The starting design was an antibody Fv modelled against an NfeD-like C-terminal domain-containing protein from a Deltaproteobacteria bacterium. Nothing here was made or assayed: the structures and binding effects are all predictions. Residues are numbered sequentially along each chain.

Target: MAIFESLANSLKVLAVGDRVKVTLRPEIGRFPNPMEGQITQKDDSGSFSLKTEHGIIRVSAGDILSITRLTVA

Starting design: VH: QVQLVQSGAEVQKPGASVKVSCKASGYTFTLGQMNWVRQATGQGLEWMGWMFIFDGDTGYAQKFQGRVTLTRNTSISTAYMELTSLRSEDTAVYYCATNPPSSDTSGNILYYWGQGTLVTVSS VL: DIQLTQSPSSLSASVGDSVTITCRASQGIYGFLAWYQQRPGKVPEVLIYAASTLASGVPSRFSGSGSGTDFTLTISSLQPEDVATYYCQKTYGKPPTFGQGTRLEIK

Structure prediction before any mutation:
């Protein structure tokens, strides 16, 4: 219960332009895990797009174990 | 009905420059990335570079670093590739290609291609 | 940089045959591999992405498999319209480079 609330809160406060580290559920094997990138699009469902070294990757909220904002260097 | 339409064929002399345009429609241009690929007659495909349209960030193949410049004009949904210091071995068909973001087709997949622009470099 | 090597460079087969083309990456690229078909005089078209996912409208006689470093494209029951050059492309990292191509002819 607390974990669900924490992830939902993280997704709500993240904005386009933020750099993030995303850990995906292990069964999502088609992408590197974890993944780093910059948010380029975000929608109401919690899905978002990341600019990564692999191109733009679409991430579904249901695939995420954790997500954290990365600090600017 | 994503569509990429490129400018017409070009003939150039060695040492000149060429600028090829690629007009996009059928998707939100600023959410995608644009790739440029060339193919000399009878040869394979060669990736030249990409641009992330939303912020203009680019990446180039090392072979073309310093000679290729990618730009865009978001108000008319158009990407441009400029190649300078042309040589005869730059004679090729130049393609733009993209993959609008989706959960199924994420990454550098070249799902939609322009029709190609023949650039001929001859003295 | 990660190199892709296709084999064979060319092949000739009969209508109805099954053929396999391979693409080997010099380092692991997960499932970040796409296959393209370029028919004579045409622009390239994606056949398969994510190693094994068929692109929209591609006939089911095309299939892809593999992960990591070793990938295959299989064409079962060859048809006359399959005369083309086939390219693999890594979609992992920069640069998203192509294999050198495999030219397929029908006897």
């Amino acid at each position: 219960m607390a974990i669900f609330e924490s992830l939902a809160n993280s997704l709500k406060v993240l904005a386009v332009g933020d750099r993030v580290k995303v850990t995906l559920r292990p069964e999502i094997g088609r992408f590197p895990n974890p993944m780093e990138g910059q948010i380029t699009q975000k929608d109401d469902s919690g899905s978002f797009s990341l600019k990564t070294e692999h191109g733009i990757i679409r991430v579904s909220a249901g695939d995420i174990l954790s997500i954290t904002r990365l600090t600017v260097a | 009905q994503v569509q990429l339409v490129q400018s017409g064929a070009e003939v150039q002399k060695p040492g000149a420059s060429v600028k090829v345009s690629c007009k996009a429609s059928g998707y939100t241009f600023t959410l995608g990335q644009m790739n440029w690929v060339r193919q000399a007659t009878g040869q394979g495909l060669e990736w030249m570079g990409w641009m992330f349209i939303f912020d203009g960030d680019t990446g180039y193949a090392q072979k073309f670093q310093g000679r290729v410049t990618l730009t865009r004009n978001t108000s008319i949904s158009t990407a441009y590739m400029e190649l300078t210091s042309l040589r005869s071995e730059d004679t090729a068909v130049y393609y733009c290609a993209t993959n609008p973001p989706s959960s199924d087709t994420s990454g550098n997949i070249l799902y939609y291609w322009g029709q190609g622009t023949l650039v001929t470099v001859s003295s | 940089d990660i190199q892709l090597t296709q084999s064979p460079s060319s092949l000739s087969a009969s209508v109805g045959d099954s053929v396999t083309i391979t693409c080997r990456a010099s380092q692991g690229i997960y499932g970040f591999l796409a296959w393209y078909q370029q028919r004579p005089g045409k622009v390239p078209e994606v056949l398969i992405y994510a190693a094994s996912t068929l692109a929209s409208g591609v006939p089911s006689r095309f299939s892809g498999s593999g992960s990591g470093t070793d990938f295959t494209l299989t064409i079962s029951s060859l048809q006359p319209e399959d005369v083309a050059t086939y390219y693999c492309q890594k979609t992992y990292g920069k640069p998203p480079t192509f294999g050198q191509g495999t030219r397929l002819e029908i006897k």

The heavy chain sat against the target's strand residues K51 and I56 and the loop between them. Heavy D55 and D57 formed salt bridges with target K51, while CDR-H3 hydrogen-bonded to the target backbone at H54, I56 and R58. Light-chain aromatics covered target R30, F31, P32 and H54. Each new design was built on, and compared with, the best so far, called the template.

The first design combined heavy F54Y and N108Y. The phenylalanine had rested on target T40 and K51, and the asparagine had hydrogen-bonded to the backbone of target H54. Predicted affinity decreased sharply. Heavy Y54 found no stable contact, while heavy Y108 lay against target H54 and bonded to the E53 backbone instead. Heavy Q33 also lost its bond to target I56, suggesting that the added bulk disturbed the backbone pairing.

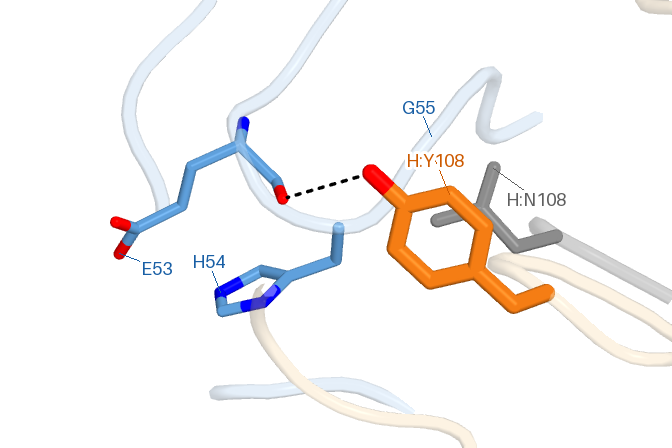
Heavy N108Y near target E53, H54 and G55, with the old side chain gray, the new one orange and target residues blue. These views use one predicted model apiece and draw its polar contacts as dashes; only those that persist from model to model count as bonds in the text.

Next came heavy S103E with light T91V. The serine had only grazed target R30 and R58, and the threonine target H54. The modelled interaction got stronger, and this design became the template. Heavy E103 lay against target S60 and hydrogen-bonded through its backbone to R30, while light V91 remained peripheral. An acid may suit these arginine-rich surroundings, although neither substitution was tried alone.

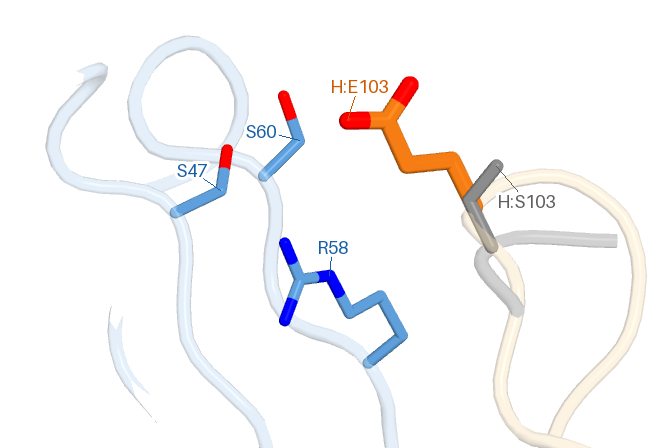
Heavy S103E beside target S47, R58 and S60.

Heavy L31D and Q33F replaced a leucine resting on target Q41 and a glutamine that touched target I56 and bonded to its backbone. The pair was predicted to be severely damaging. Heavy D31 hardly reached the target. Heavy F33 spread over target K51, G55 and I56 but could not hydrogen-bond, and heavy W50 lost contact with target H54 and G55, perhaps through crowding.

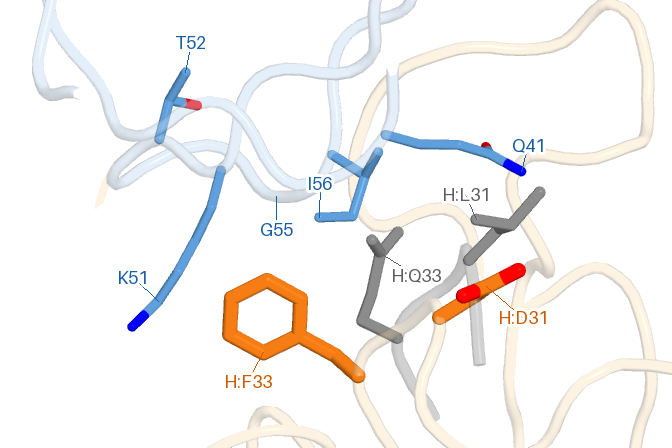
Heavy Q33F and L31D with target Q41, K51, T52, G55 and I56.

Heavy F54L shrank a side chain that, in the template, leaned on target V16 and T40. Predicted affinity increased, and the leucine was carried forward. It only brushed target T40, so its own contacts do not explain the gain. Elsewhere, heavy W50 reached target E53, and heavy E103 traded its R30 and S60 contacts for a salt bridge with target R58, close to the like-charged D43. A smaller residue may have let the Fv settle differently.

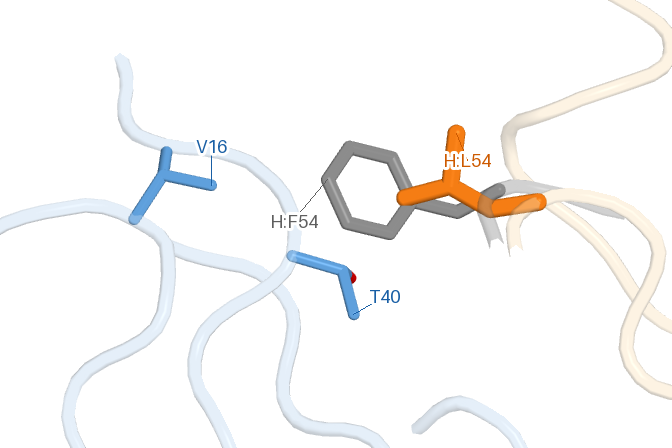
Heavy F54L next to target V16 and T40.

The following design paired heavy D57L with light Y92L. The aspartate had formed a salt bridge with target K51, and the tyrosine had covered target F31, P32 and H54. The modelled interaction got much weaker. Heavy L57 scarcely met the lysine, and light L92 kept only target H54. Losing either the charge pair or the broad aromatic surface could have been responsible.

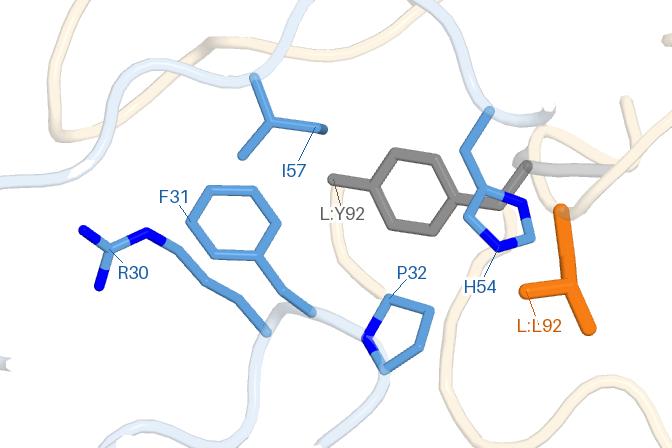
Light Y92L among target R30, F31, P32, H54 and I57.

Heavy L31Y and Q33Y put tyrosines in place of the leucine on target Q41 and the glutamine bonded to the target I56 backbone. This was predicted to impair binding greatly. Heavy Y31 still touched Q41, but heavy Y33 behaved like the earlier phenylalanine: it covered target K51, G55 and I56 without the hydrogen bond, and heavy W50 lost its hold on the target loop. A ring at heavy position 33 probably competes with that tryptophan for room.

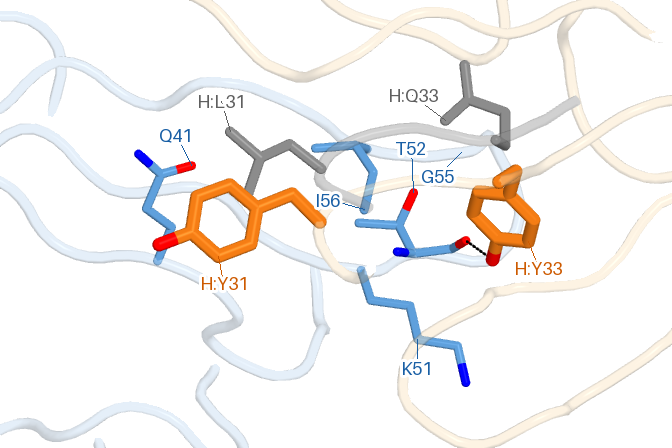
Heavy Q33Y and L31Y with target Q41, K51, T52, G55 and I56.

Heavy Q33H altered the same hydrogen-bonding glutamine, while light F32W enlarged the ring lying on target F31 and P32. Predicted affinity decreased steeply. Light W32 added contacts with target H54 and I57 and a bond to the R30 backbone, and heavy H33 touched target G55 and I56. The bond to the I56 backbone was again missing, a plausible cost that the extra contacts did not offset.

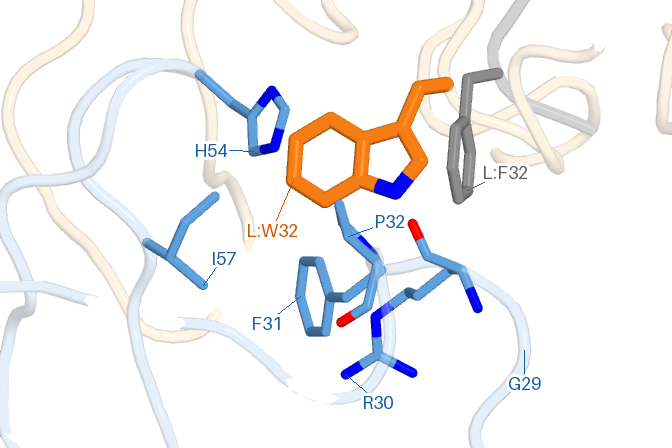
Light F32W beside target G29, R30, F31, P32, H54 and I57.

In heavy S102R with light Y92W, the serine had been barely within reach of target R58, and the tyrosine had spanned target F31, P32 and H54. The modelled interaction got weaker. Heavy R102 stayed marginal, light W92 lost target F31, and the heavy E103 salt bridge disappeared. Positive charge near target R58, or a poorer ring fit, may account for this.

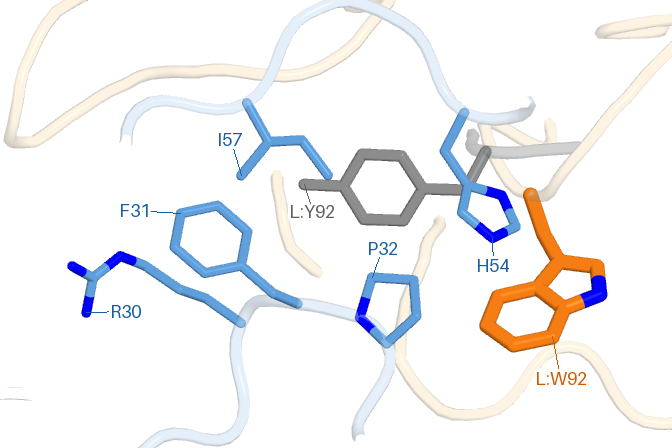
Light Y92W among target R30, F31, P32, H54 and I57.

Light F32S and G93N changed the phenylalanine on target F31 and P32 and a glycine whose backbone bonded to target H54. Together they were predicted to be highly damaging. Light N93 kept that bond and added another to H54, but light S32 merely skimmed target R30. Uncovering the hydrophobic F31 and P32 patch probably outweighed the polar gain.

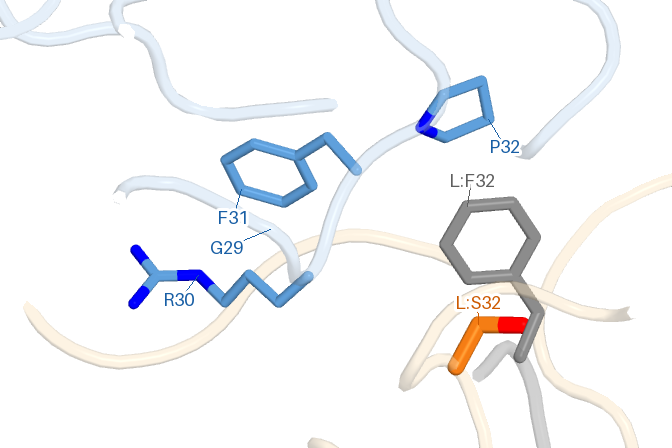
Light F32S near target G29, R30, F31 and P32.

Heavy W50Y was tried alone, replacing a tryptophan that lay across target E53, H54 and G55. Predicted affinity decreased. The tyrosine made only faint contact with E53, suggesting that this loop needs the reach of the larger indole ring.

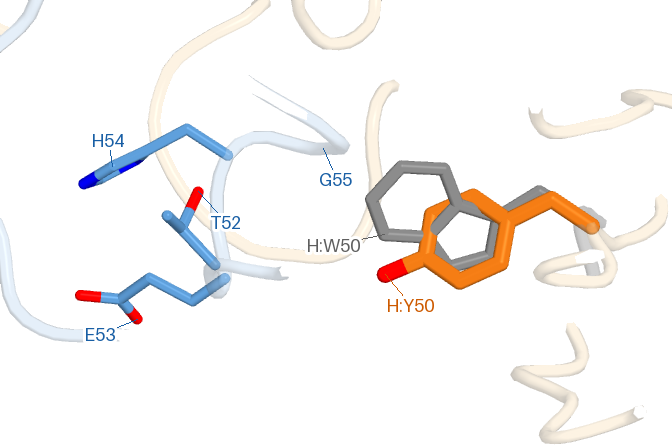
Heavy W50Y against target T52, E53, H54 and G55.

Light F32H and Y92R changed both aromatics on target F31 and P32, the tyrosine having also touched H54. The combination was predicted to impair binding. Light H32 preserved the phenylalanine's contacts, but light R92 held only target H54. Polar and charged side chains are probably poorer partners for this nonpolar patch.

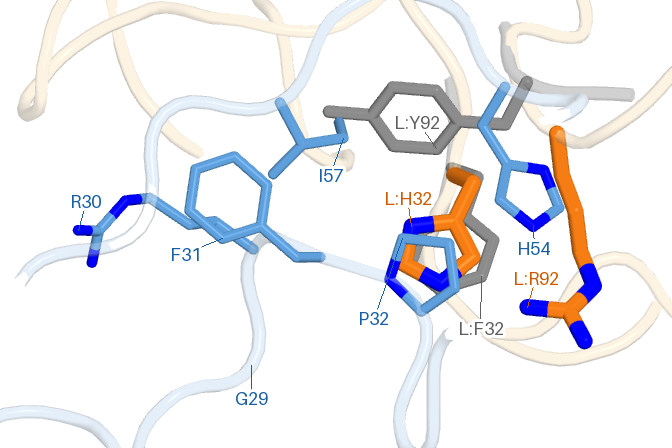
Light F32H and Y92R with target G29, R30, F31, P32, H54 and I57.

Heavy G107I added a branched side chain where glycine had paired backbone to backbone with target I56. The modelled interaction got weaker. The isoleucine touched target F31 and I57, but the backbone bond was gone. Glycine probably permits a close approach that hydrophobic contact cannot replace.

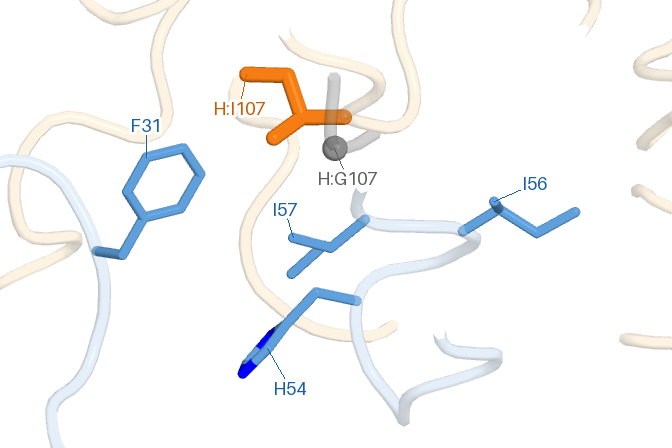
Heavy G107I near target F31, H54, I56 and I57.

Light Y92F removed just the hydroxyl from the ring covering target F31, P32 and H54. Predicted affinity decreased. Like every other replacement here, phenylalanine lost target F31. No hydrogen bond had been seen for the hydroxyl, so it may have contributed reach or helped position the ring.

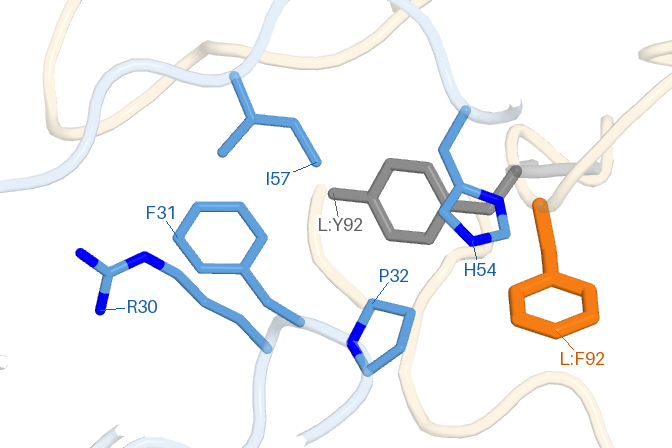
Light Y92F among target R30, F31, P32, H54 and I57.

Heavy N108E replaced the asparagine whose backbone paired with that of target H54. The substitution was predicted to be very damaging. The glutamate hardly touched target H54 or I56, and heavy S106 lost its bond to the target R58 backbone. Since tyrosine had also broken the H54 pairing, the compact asparagine probably helps hold CDR-H3 in register.

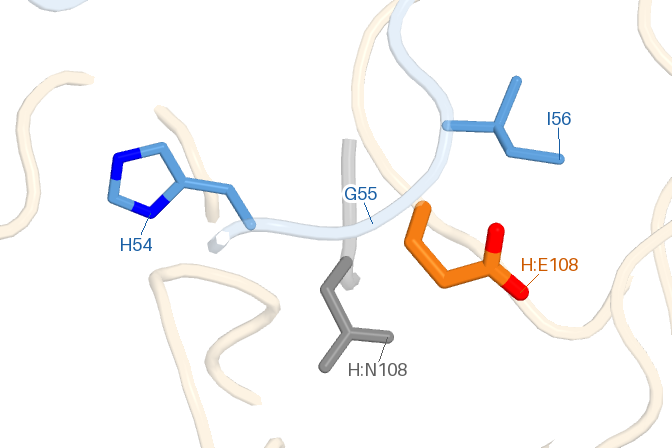
Heavy N108E beside target H54, G55 and I56.

Heavy D57S removed an acid that had lain against target K51 in a salt bridge. This was predicted to impair binding. Serine still hydrogen-bonded to the lysine, but a neutral partner presumably could not match the charge pair.

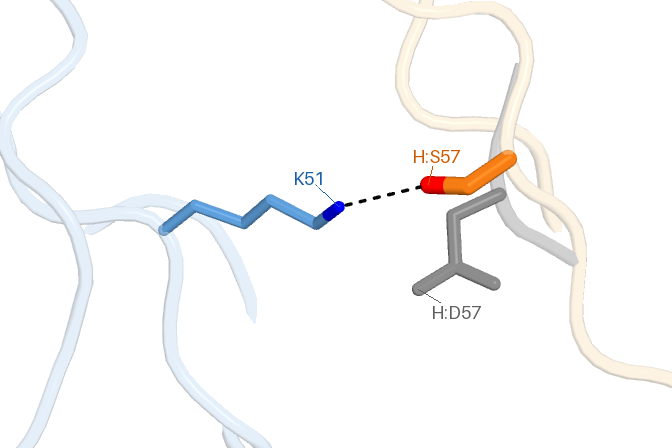
Heavy D57S facing target K51.

The best design overall carried heavy S103E, heavy F54L and light T91V. Its predicted affinity exceeded that of the starting design, with moderate confidence in the modelled interface.

Final design: VH: QVQLVQSGAEVQKPGASVKVSCKASGYTFTLGQMNWVRQATGQGLEWMGWMFILDGDTGYAQKFQGRVTLTRNTSISTAYMELTSLRSEDTAVYYCATNPPSEDTSGNILYYWGQGTLVTVSS VL: DIQLTQSPSSLSASVGDSVTITCRASQGIYGFLAWYQQRPGKVPEVLIYAASTLASGVPSRFSGSGSGTDFTLTISSLQPEDVATYYCQKVYGKPPTFGQGTRLEIK

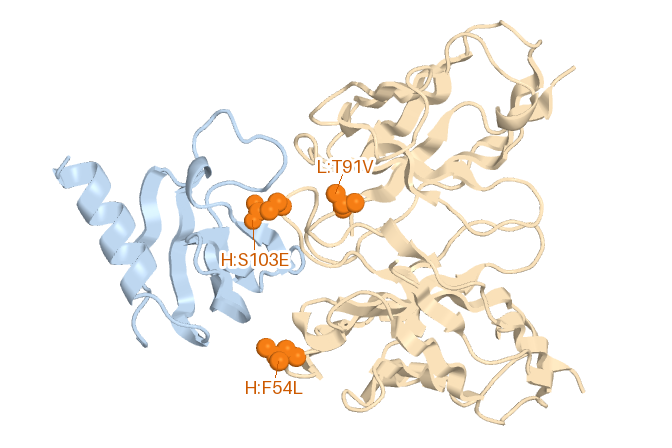
The whole final complex, with the target pale blue, the binder pale orange and side chains that differ from the start as orange spheres.

The predictions favor a binder that pairs with the target's exposed backbone at H54, I56 and R58, using compact heavy S106, G107 and N108 and the amide of heavy Q33. They favor acids at heavy 55 and 57 for target K51, and probably at heavy 103 near target R58, although that salt bridge vanished in many models. The target's E53 to G55 loop was best covered by heavy W50, and its F31 and P32 patch by light F32 and Y92. At heavy 54, leucine was preferred to phenylalanine. The changes to avoid are larger residues at heavy 107 and 108, loss of the heavy 57 charge, a smaller ring at heavy 50, replacement of light Y92 and, on the evidence of paired substitutions only, rings at heavy 33. Added contacts repeatedly failed to make up for a lost backbone hydrogen bond.